The starting design is a 69-residue minibinder that lays two helices against a largely helical site on a ribosomal subunit interface protein from a Patescibacteria bacterium.

Target: MNIYFQTKSVEINQREKNFMAHRLYLFNTFFSWDTNAYIDIERTRPSHHGDDLYYVSIKIDDPQNQYFTEEYQENIRKAFDQAYRDMFRVVRSHRNKSRNLARRAGAKIKKLLKKRR

Starting design: NEFSEDEEILLMNLQILKKALKKYKKELEENPGGEDSKEIERKYKELKKIYFVISAYLGVEEEDEFLNQ

Computed backbone of the complex, before any changes:
């Protein structure tokens, strides 16, 4: 999975990029997509003269389907965290992965809980 | 709404995960810096990731003490 960042009116450092990338790698561990992911981040102005809002969107290009989530929140981390959580809901809705996830997660749990023989 | 058969398996996995996470968290708190603490911490971190993934996929609420940060 290759991860691309685009920003508008905001700067993000490498540590922030690494955090978001590690989250997407975790997502990909269970869904095994060999594809590109795009993270768009923008600082926007609220319509009510309040504090700035931050936009984050996550797009995952899959050959058969595109997954897209977006959020507006008070800071980048919160917007990203919510868009990232939304991505799991979108995957469940569009492509029932419950059997695959149950199999993969069950195997990992069993291995982690197994004592040395 | 009703969960599918496969989603019910995921819910069972969540209960197993909650129990294991509580056990390992208690062990880490009671024996900080012990020789087994690195392996227990590794298992705790990996189980937390799985717990988050299943919870997010099903749309169920995580317990506050296990929120992934």
């Amino acid at each position: 999975m290759n991860i691309y960042f685009q920003t508008k009116s905001v700067e993000i450092n490498q540590r922030e990029k690494n955090f978001m990338a590690h989250r997407l790698y975790l997502f990909n561990t269970f869904f095994s997509w060999d594809t590109n992911a795009y993270i768009d981040i923008e600082r926007t102005r609220p319509s009510h003269h309040g504090d700035d809002l931050y936009y984050v969107s996550i797009k995952i290009d899959d050959p058969q389907n595109q997954y897209f989530t977006e959020e507006y929140q008070e800071n980048i981390r919160k917007a990203f965290d919510q868009a990232y959580r939304d991505m799991f809901r979108v995957v469940r809705s569009h492509r029932n992965k419950s059997r695959n996830l149950a199999r993969r997660a069950g195997a990992k749990i069993k291995k982690l809980l197994k004592k040395r023989r | 709404n009703e969960f599918s058969e496969d989603e019910e398996i995921l819910l069972m996995n969540l209960q197993i995960l909650k129990k294991a996470l509580k056990k390992y968290k208690k062990e880490l708190e009671e024996n900080p810096g012990g020789e087994d603490s690195k392996e227990i911490e590794r298992k705790y971190k990996e189980l937390k990731k799985i717990y988050f993934v299943i919870s997010a996929y099903l749309g169920v609420e995580e317990e506050d003490e296990f929120l992934n940060q």

On the binder's first helix, Asp6 and Glu7 form salt bridges with the target's Arg99 and Arg92, while Leu10 rests against target Ser98, Leu101 and Ala102. Along the second helix, Leu47, Ile50 and Val53 cover nonpolar target surface running from Leu113 to Phe88, and Tyr57 hydrogen-bonds to target Ser98.

All structures and outcomes here are computed predictions, not laboratory measurements. Substitutions are made in the binder, and each variant is compared with the baseline, the best design up to that point.

## Variant 1

Phenylalanine 52 to tyrosine, with alanine 56 to methionine, is predicted to strengthen binding. Position 52 shifts from the target's Arg85 and Phe88 toward Arg23 and Leu26, keeping Tyr84. The longer Met56 reaches both Arg85 and Phe88, so the pair plausibly covers more surface. Both substitutions enter the baseline.

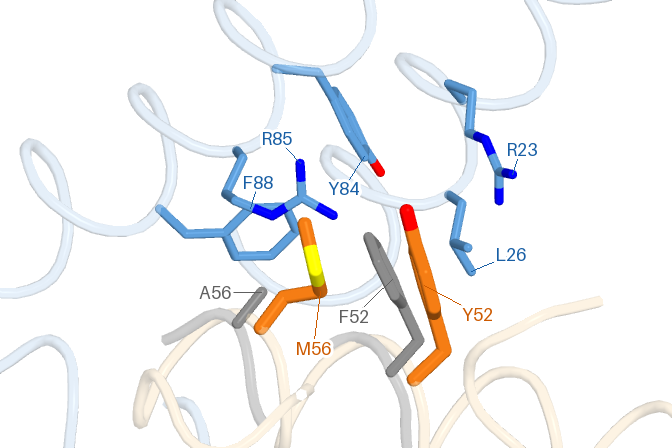
Phenylalanine 52 to tyrosine and alanine 56 to methionine near target Tyr84, Arg85 and Phe88, with old side chains gray, new ones orange and target residues blue. Dashes in these pictures mark polar contacts in a single prediction; the description keeps to bonds found in a majority of the models.

## Variant 2

Glutamate 7 to lysine, leucine 10 to valine and methionine 56 to alanine together rank far lower. No reliable binding arrangement emerges. Lysine would bring positive charge toward the target's Arg92, and the other substitutions shorten packing side chains, so any could contribute.

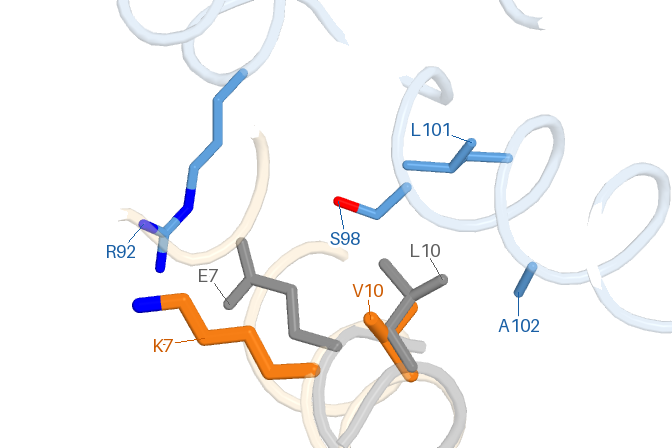
Leucine 10 to valine and glutamate 7 to lysine, overlaid on the baseline pose near target Arg92 and Leu101.

## Variant 3

For tyrosine 24 to phenylalanine, lysine 49 to aspartate and tyrosine 57 to phenylalanine, the predicted effect is negative. Positions 24 and 49 keep their target partners, Leu113 and Leu26. Phe57 preserves the ring's packing but lacks a hydroxyl, and the hydrogen bonds to target Ser98 disappear, a plausible cost despite a new backbone bond to Arg92.

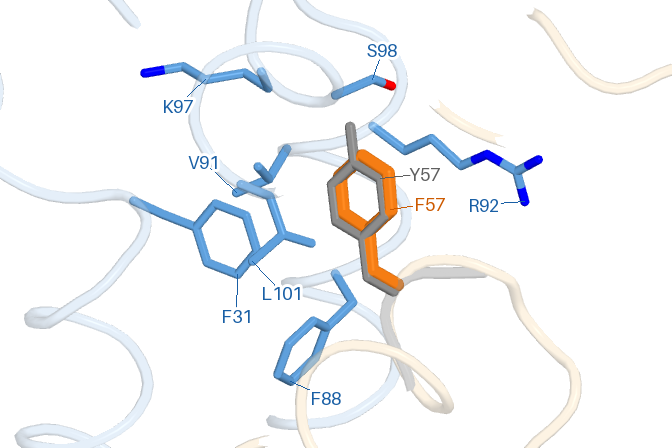
Tyrosine 57 to phenylalanine near target Phe31, Arg92 and Ser98.

## Variant 4

Combining phenylalanine 3 to leucine, alanine 20 to isoleucine and tyrosine 57 to phenylalanine is predicted to impair binding greatly. Position 3 stays peripheral, and Ile20 makes fuller contact with target Leu113, which binder Leu47 trades for target Ile109. Position 57 loses the target's Phe31 as well as its hydrogen bonds to Ser98.

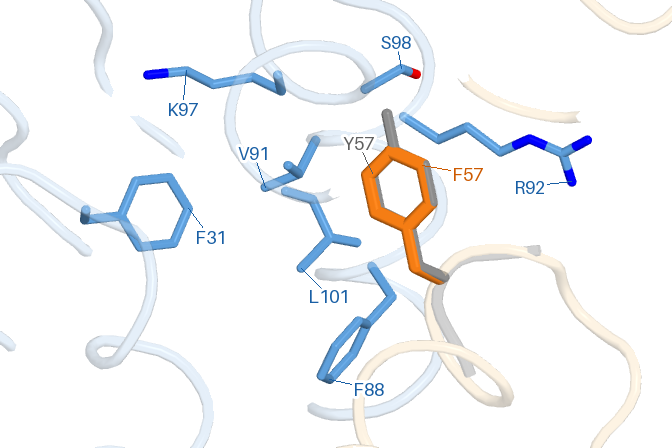
Tyrosine 57 to phenylalanine beside target Phe31, Ser98 and Leu101.

## Variant 5

With aspartate 6 to threonine and leucine 47 to isoleucine, the design is predicted to bind much more weakly. Neutral Thr6 keeps the target's Ser98 but leaves Arg99, and Ile47 keeps Leu112 but leaves Leu113. Both ends of the interface appear to loosen.

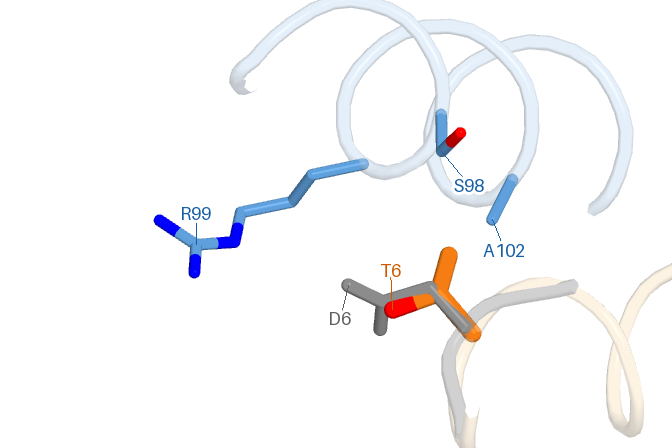
Aspartate 6 to threonine near target Ser98 and Arg99.

## Variant 6

Aspartate 6 to glutamate, glutamate 46 to aspartate and leucine 58 to tyrosine rank far lower. These positions previously met the target's Ser98 and Arg99, Leu112, and Arg92, respectively. Charges are preserved, so size or shape may matter, but the modelled complex is too uncertain to show why.

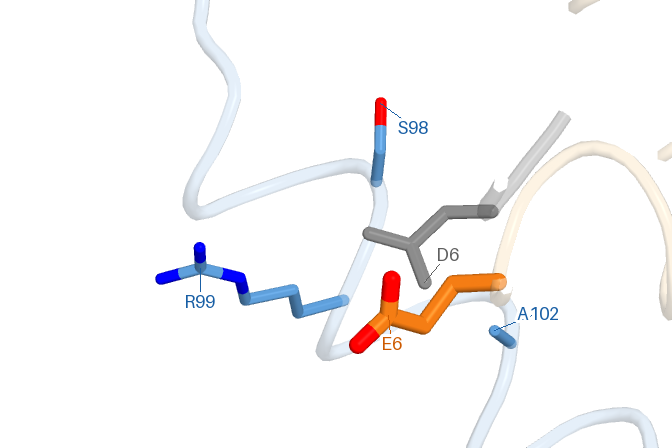
Aspartate 6 to glutamate near target Ser98, Arg99 and Ala102.

## Variant 7

Isoleucine 16 to alanine plus lysine 43 to glutamine has a strongly negative predicted effect. Lys43 lay against the target's Leu112 and hydrogen-bonded to its backbone, whereas Gln43 only grazes Arg116. The binder shifts, and its Asp6 moves from target Ser98 and Arg99 to Arg103. Lys43 may anchor the pose, though the smaller Ala16 could also disturb it.

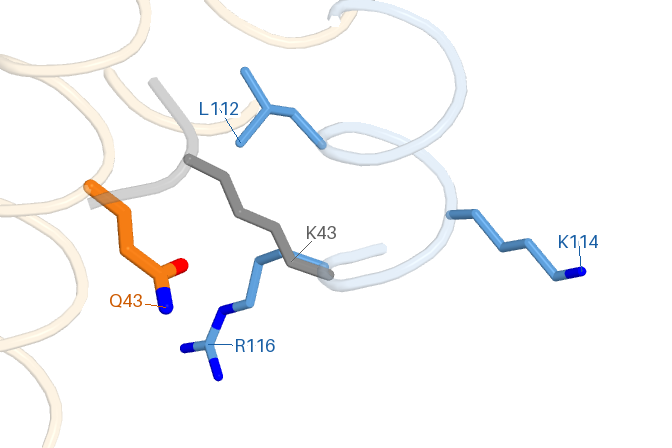
Lysine 43 to glutamine near target Leu112 and Arg116.

## Variant 8

Arginine 42 to tyrosine and valine 53 to isoleucine are predicted to improve binding. Position 42 only skims the target's Leu112 in either form. Ile53 keeps target Leu26 and Phe30 and also reaches Phe88, suggesting that its extra carbon fills this nonpolar patch better. Both substitutions are carried forward, their separate effects unknown.

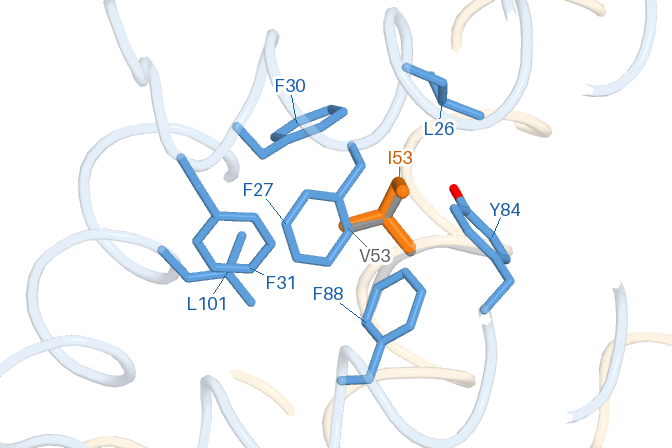
Valine 53 to isoleucine among target Leu26, Phe30 and Phe88.

## Variant 9

Leucine 17 to proline, with tyrosine 57 to phenylalanine, is predicted to weaken binding sharply. Pro17 still meets the target's Ile109, but proline lacks the backbone hydrogen that a helix needs and may distort it. Phe57 gives up the hydrogen bonds to target Ser98 and contact with Lys97.

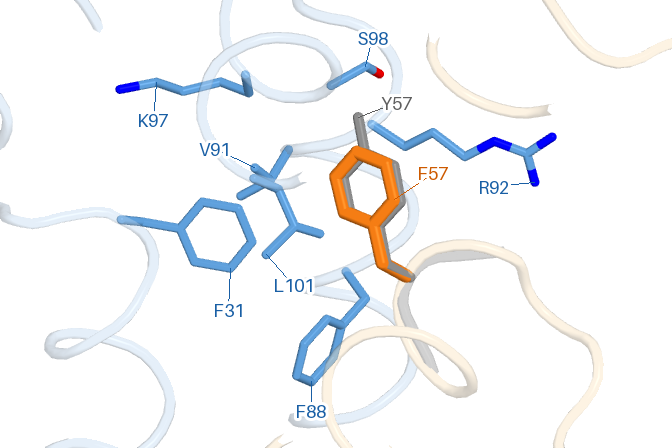
Tyrosine 57 to phenylalanine near target Lys97 and Ser98.

## Variant 10

The pairing of glutamate 7 to lysine and isoleucine 50 to valine ranks far lower. Val50 retains its target neighbours and adds Ala105. The likelier cost is electrostatic: Lys7 cannot pair with target Arg92, and binder Asp6 loses its salt bridge to target Arg99.

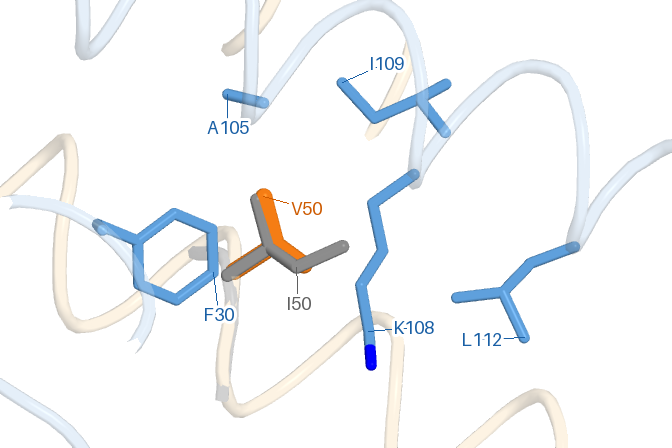
Isoleucine 50 to valine near target Phe30, Ala105 and Ile109.

## Variant 11

Glutamate 7 to histidine and leucine 47 to isoleucine are predicted to impair binding severely. Here Ile47 holds both target Leu112 and Leu113. His7, lacking a negative charge, drops the salt bridge to target Arg92 and finds no lasting partner, which may account for the decline.

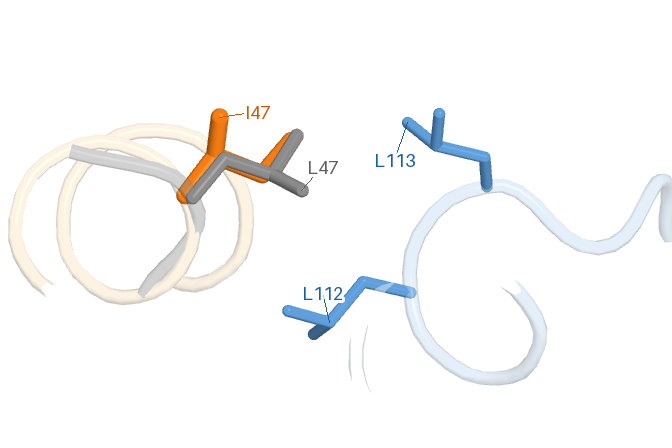
Leucine 47 to isoleucine beside target Leu112 and Leu113.

## Variant 12

The variant carrying isoleucine 16 to valine, isoleucine 50 to leucine and tyrosine 57 to phenylalanine is predicted to bind far more weakly. Val16 remains marginal, and Leu50 exchanges the target's Phe30 for Ala105. Phe57 swaps target Phe31 for Phe30 and forms no hydrogen bond to Ser98, so altered packing may compound the polar loss.

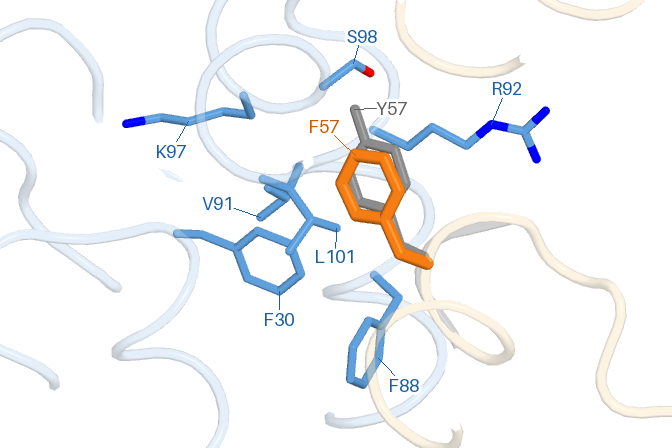
Tyrosine 57 to phenylalanine near target Phe30 and Ser98.

## Variant 13

For isoleucine 9 to valine, asparagine 13 to glutamine and lysine 45 to arginine, the predicted effect is positive. Val9 still meets the target's Ala102, and position 45 remains unengaged. The longer Gln13 keeps target Ile109 and gains a hydrogen bond to the Ala102 backbone, the most visible explanation. All three join the baseline.

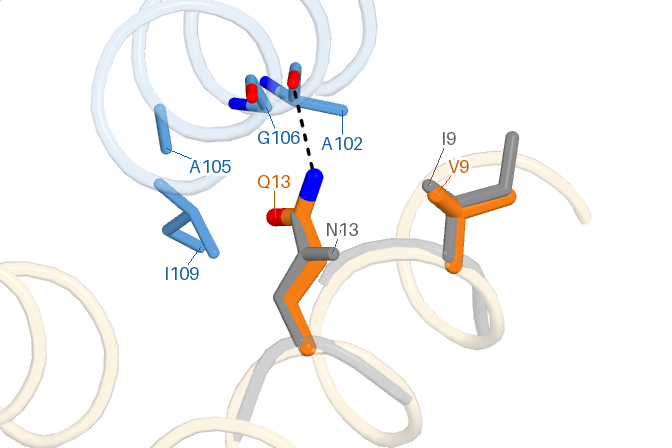
Asparagine 13 to glutamine and isoleucine 9 to valine near target Ala102 and Ile109.

## Variant 14

Glutamate 7 to glutamine with glutamine 13 to leucine ranks lower. Neutral Gln7 forfeits the salt bridge to target Arg92. Leu13 lies against target Gly106 and Ile109, but its side chain cannot hydrogen-bond to Ala102. The added nonpolar contacts apparently do not make up for these losses.

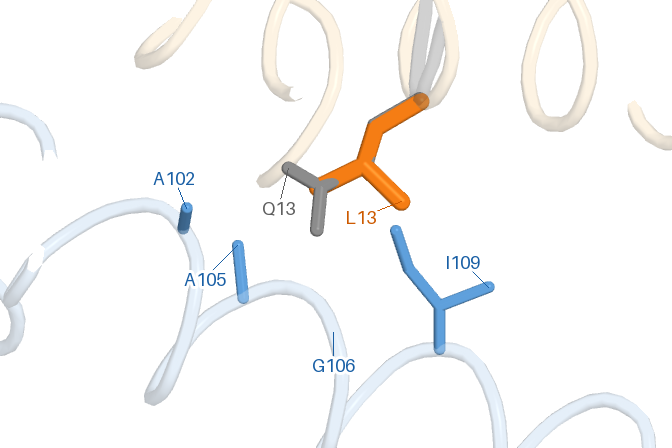
Glutamine 13 to leucine near target Ala102, Gly106 and Ile109.

## Variant 15

Leucine 10 to methionine, leucine 47 to serine and glutamate 61 to glutamine are predicted to weaken binding greatly. Met10 keeps the same partners. Small, polar Ser47 largely abandons the target's Leu112 and Leu113, and Gln61 loses the salt bridge that Glu61 had formed with target Arg85. Either loss could matter.

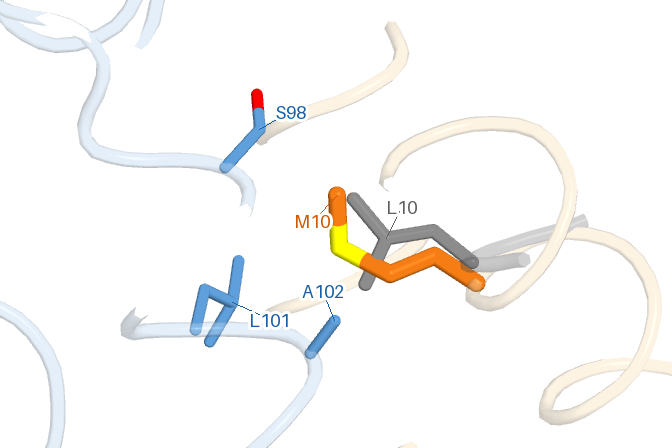
Leucine 10 to methionine against target Ser98, Leu101 and Ala102.

## Variant 16

Glutamine 13 to asparagine, tyrosine 52 to alanine and tyrosine 57 to phenylalanine have a large negative predicted effect. Hydrogen bonds to the target's Ala102 and Ser98 vanish, and Ala52 is too short to reach target Leu26 and Tyr84. The cost is probably shared.

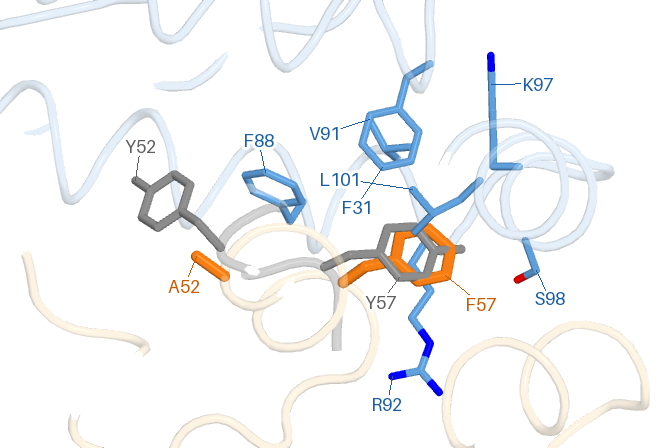
Tyrosine 57 to phenylalanine and tyrosine 52 to alanine, with target Phe88 and Ser98.

## The final design

Variant 13 is the best overall and ranks far higher than the start, with a confidently predicted interface. It carries Val9, Gln13, Tyr42, Arg45, Tyr52, Ile53 and Met56.

Final design: NEFSEDEEVLLMQLQILKKALKKYKKELEENPGGEDSKEIEYKYRELKKIYYIISMYLGVEEEDEFLNQ

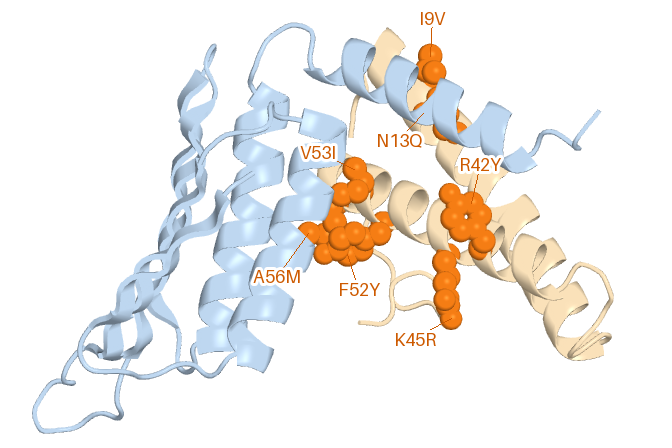
The final complex, with the target pale blue, the binder pale orange and side chains that differ from the start as orange spheres.

Because substitutions always came in groups, preferences at single positions are inferences. The predictions favor a well-filled nonpolar face on the binder's second helix: Tyr52, Ile53 and Met56 over the target's Leu26, Phe30, Tyr84 and Phe88, Ile50 against target Ile109, and Leu47 against target Leu112 and Leu113. On the first helix, binder Leu10 supplies similar packing against target Leu101.

Around that core, they favor acidic binder residues at 6, 7 and 61, facing the target's Arg99, Arg92 and Arg85. They also favor hydrogen-bonding side chains, with binder Tyr57 reaching target Ser98, and binder Gln13 and Lys43 reaching the target backbone at Ala102 and Leu112. Every variant that replaces Tyr57 or Glu7 ranks lower. The changes to avoid, on these predictions, are removing that hydroxyl, neutralizing or reversing the acidic charges, shrinking the packing side chains and placing proline within a helix.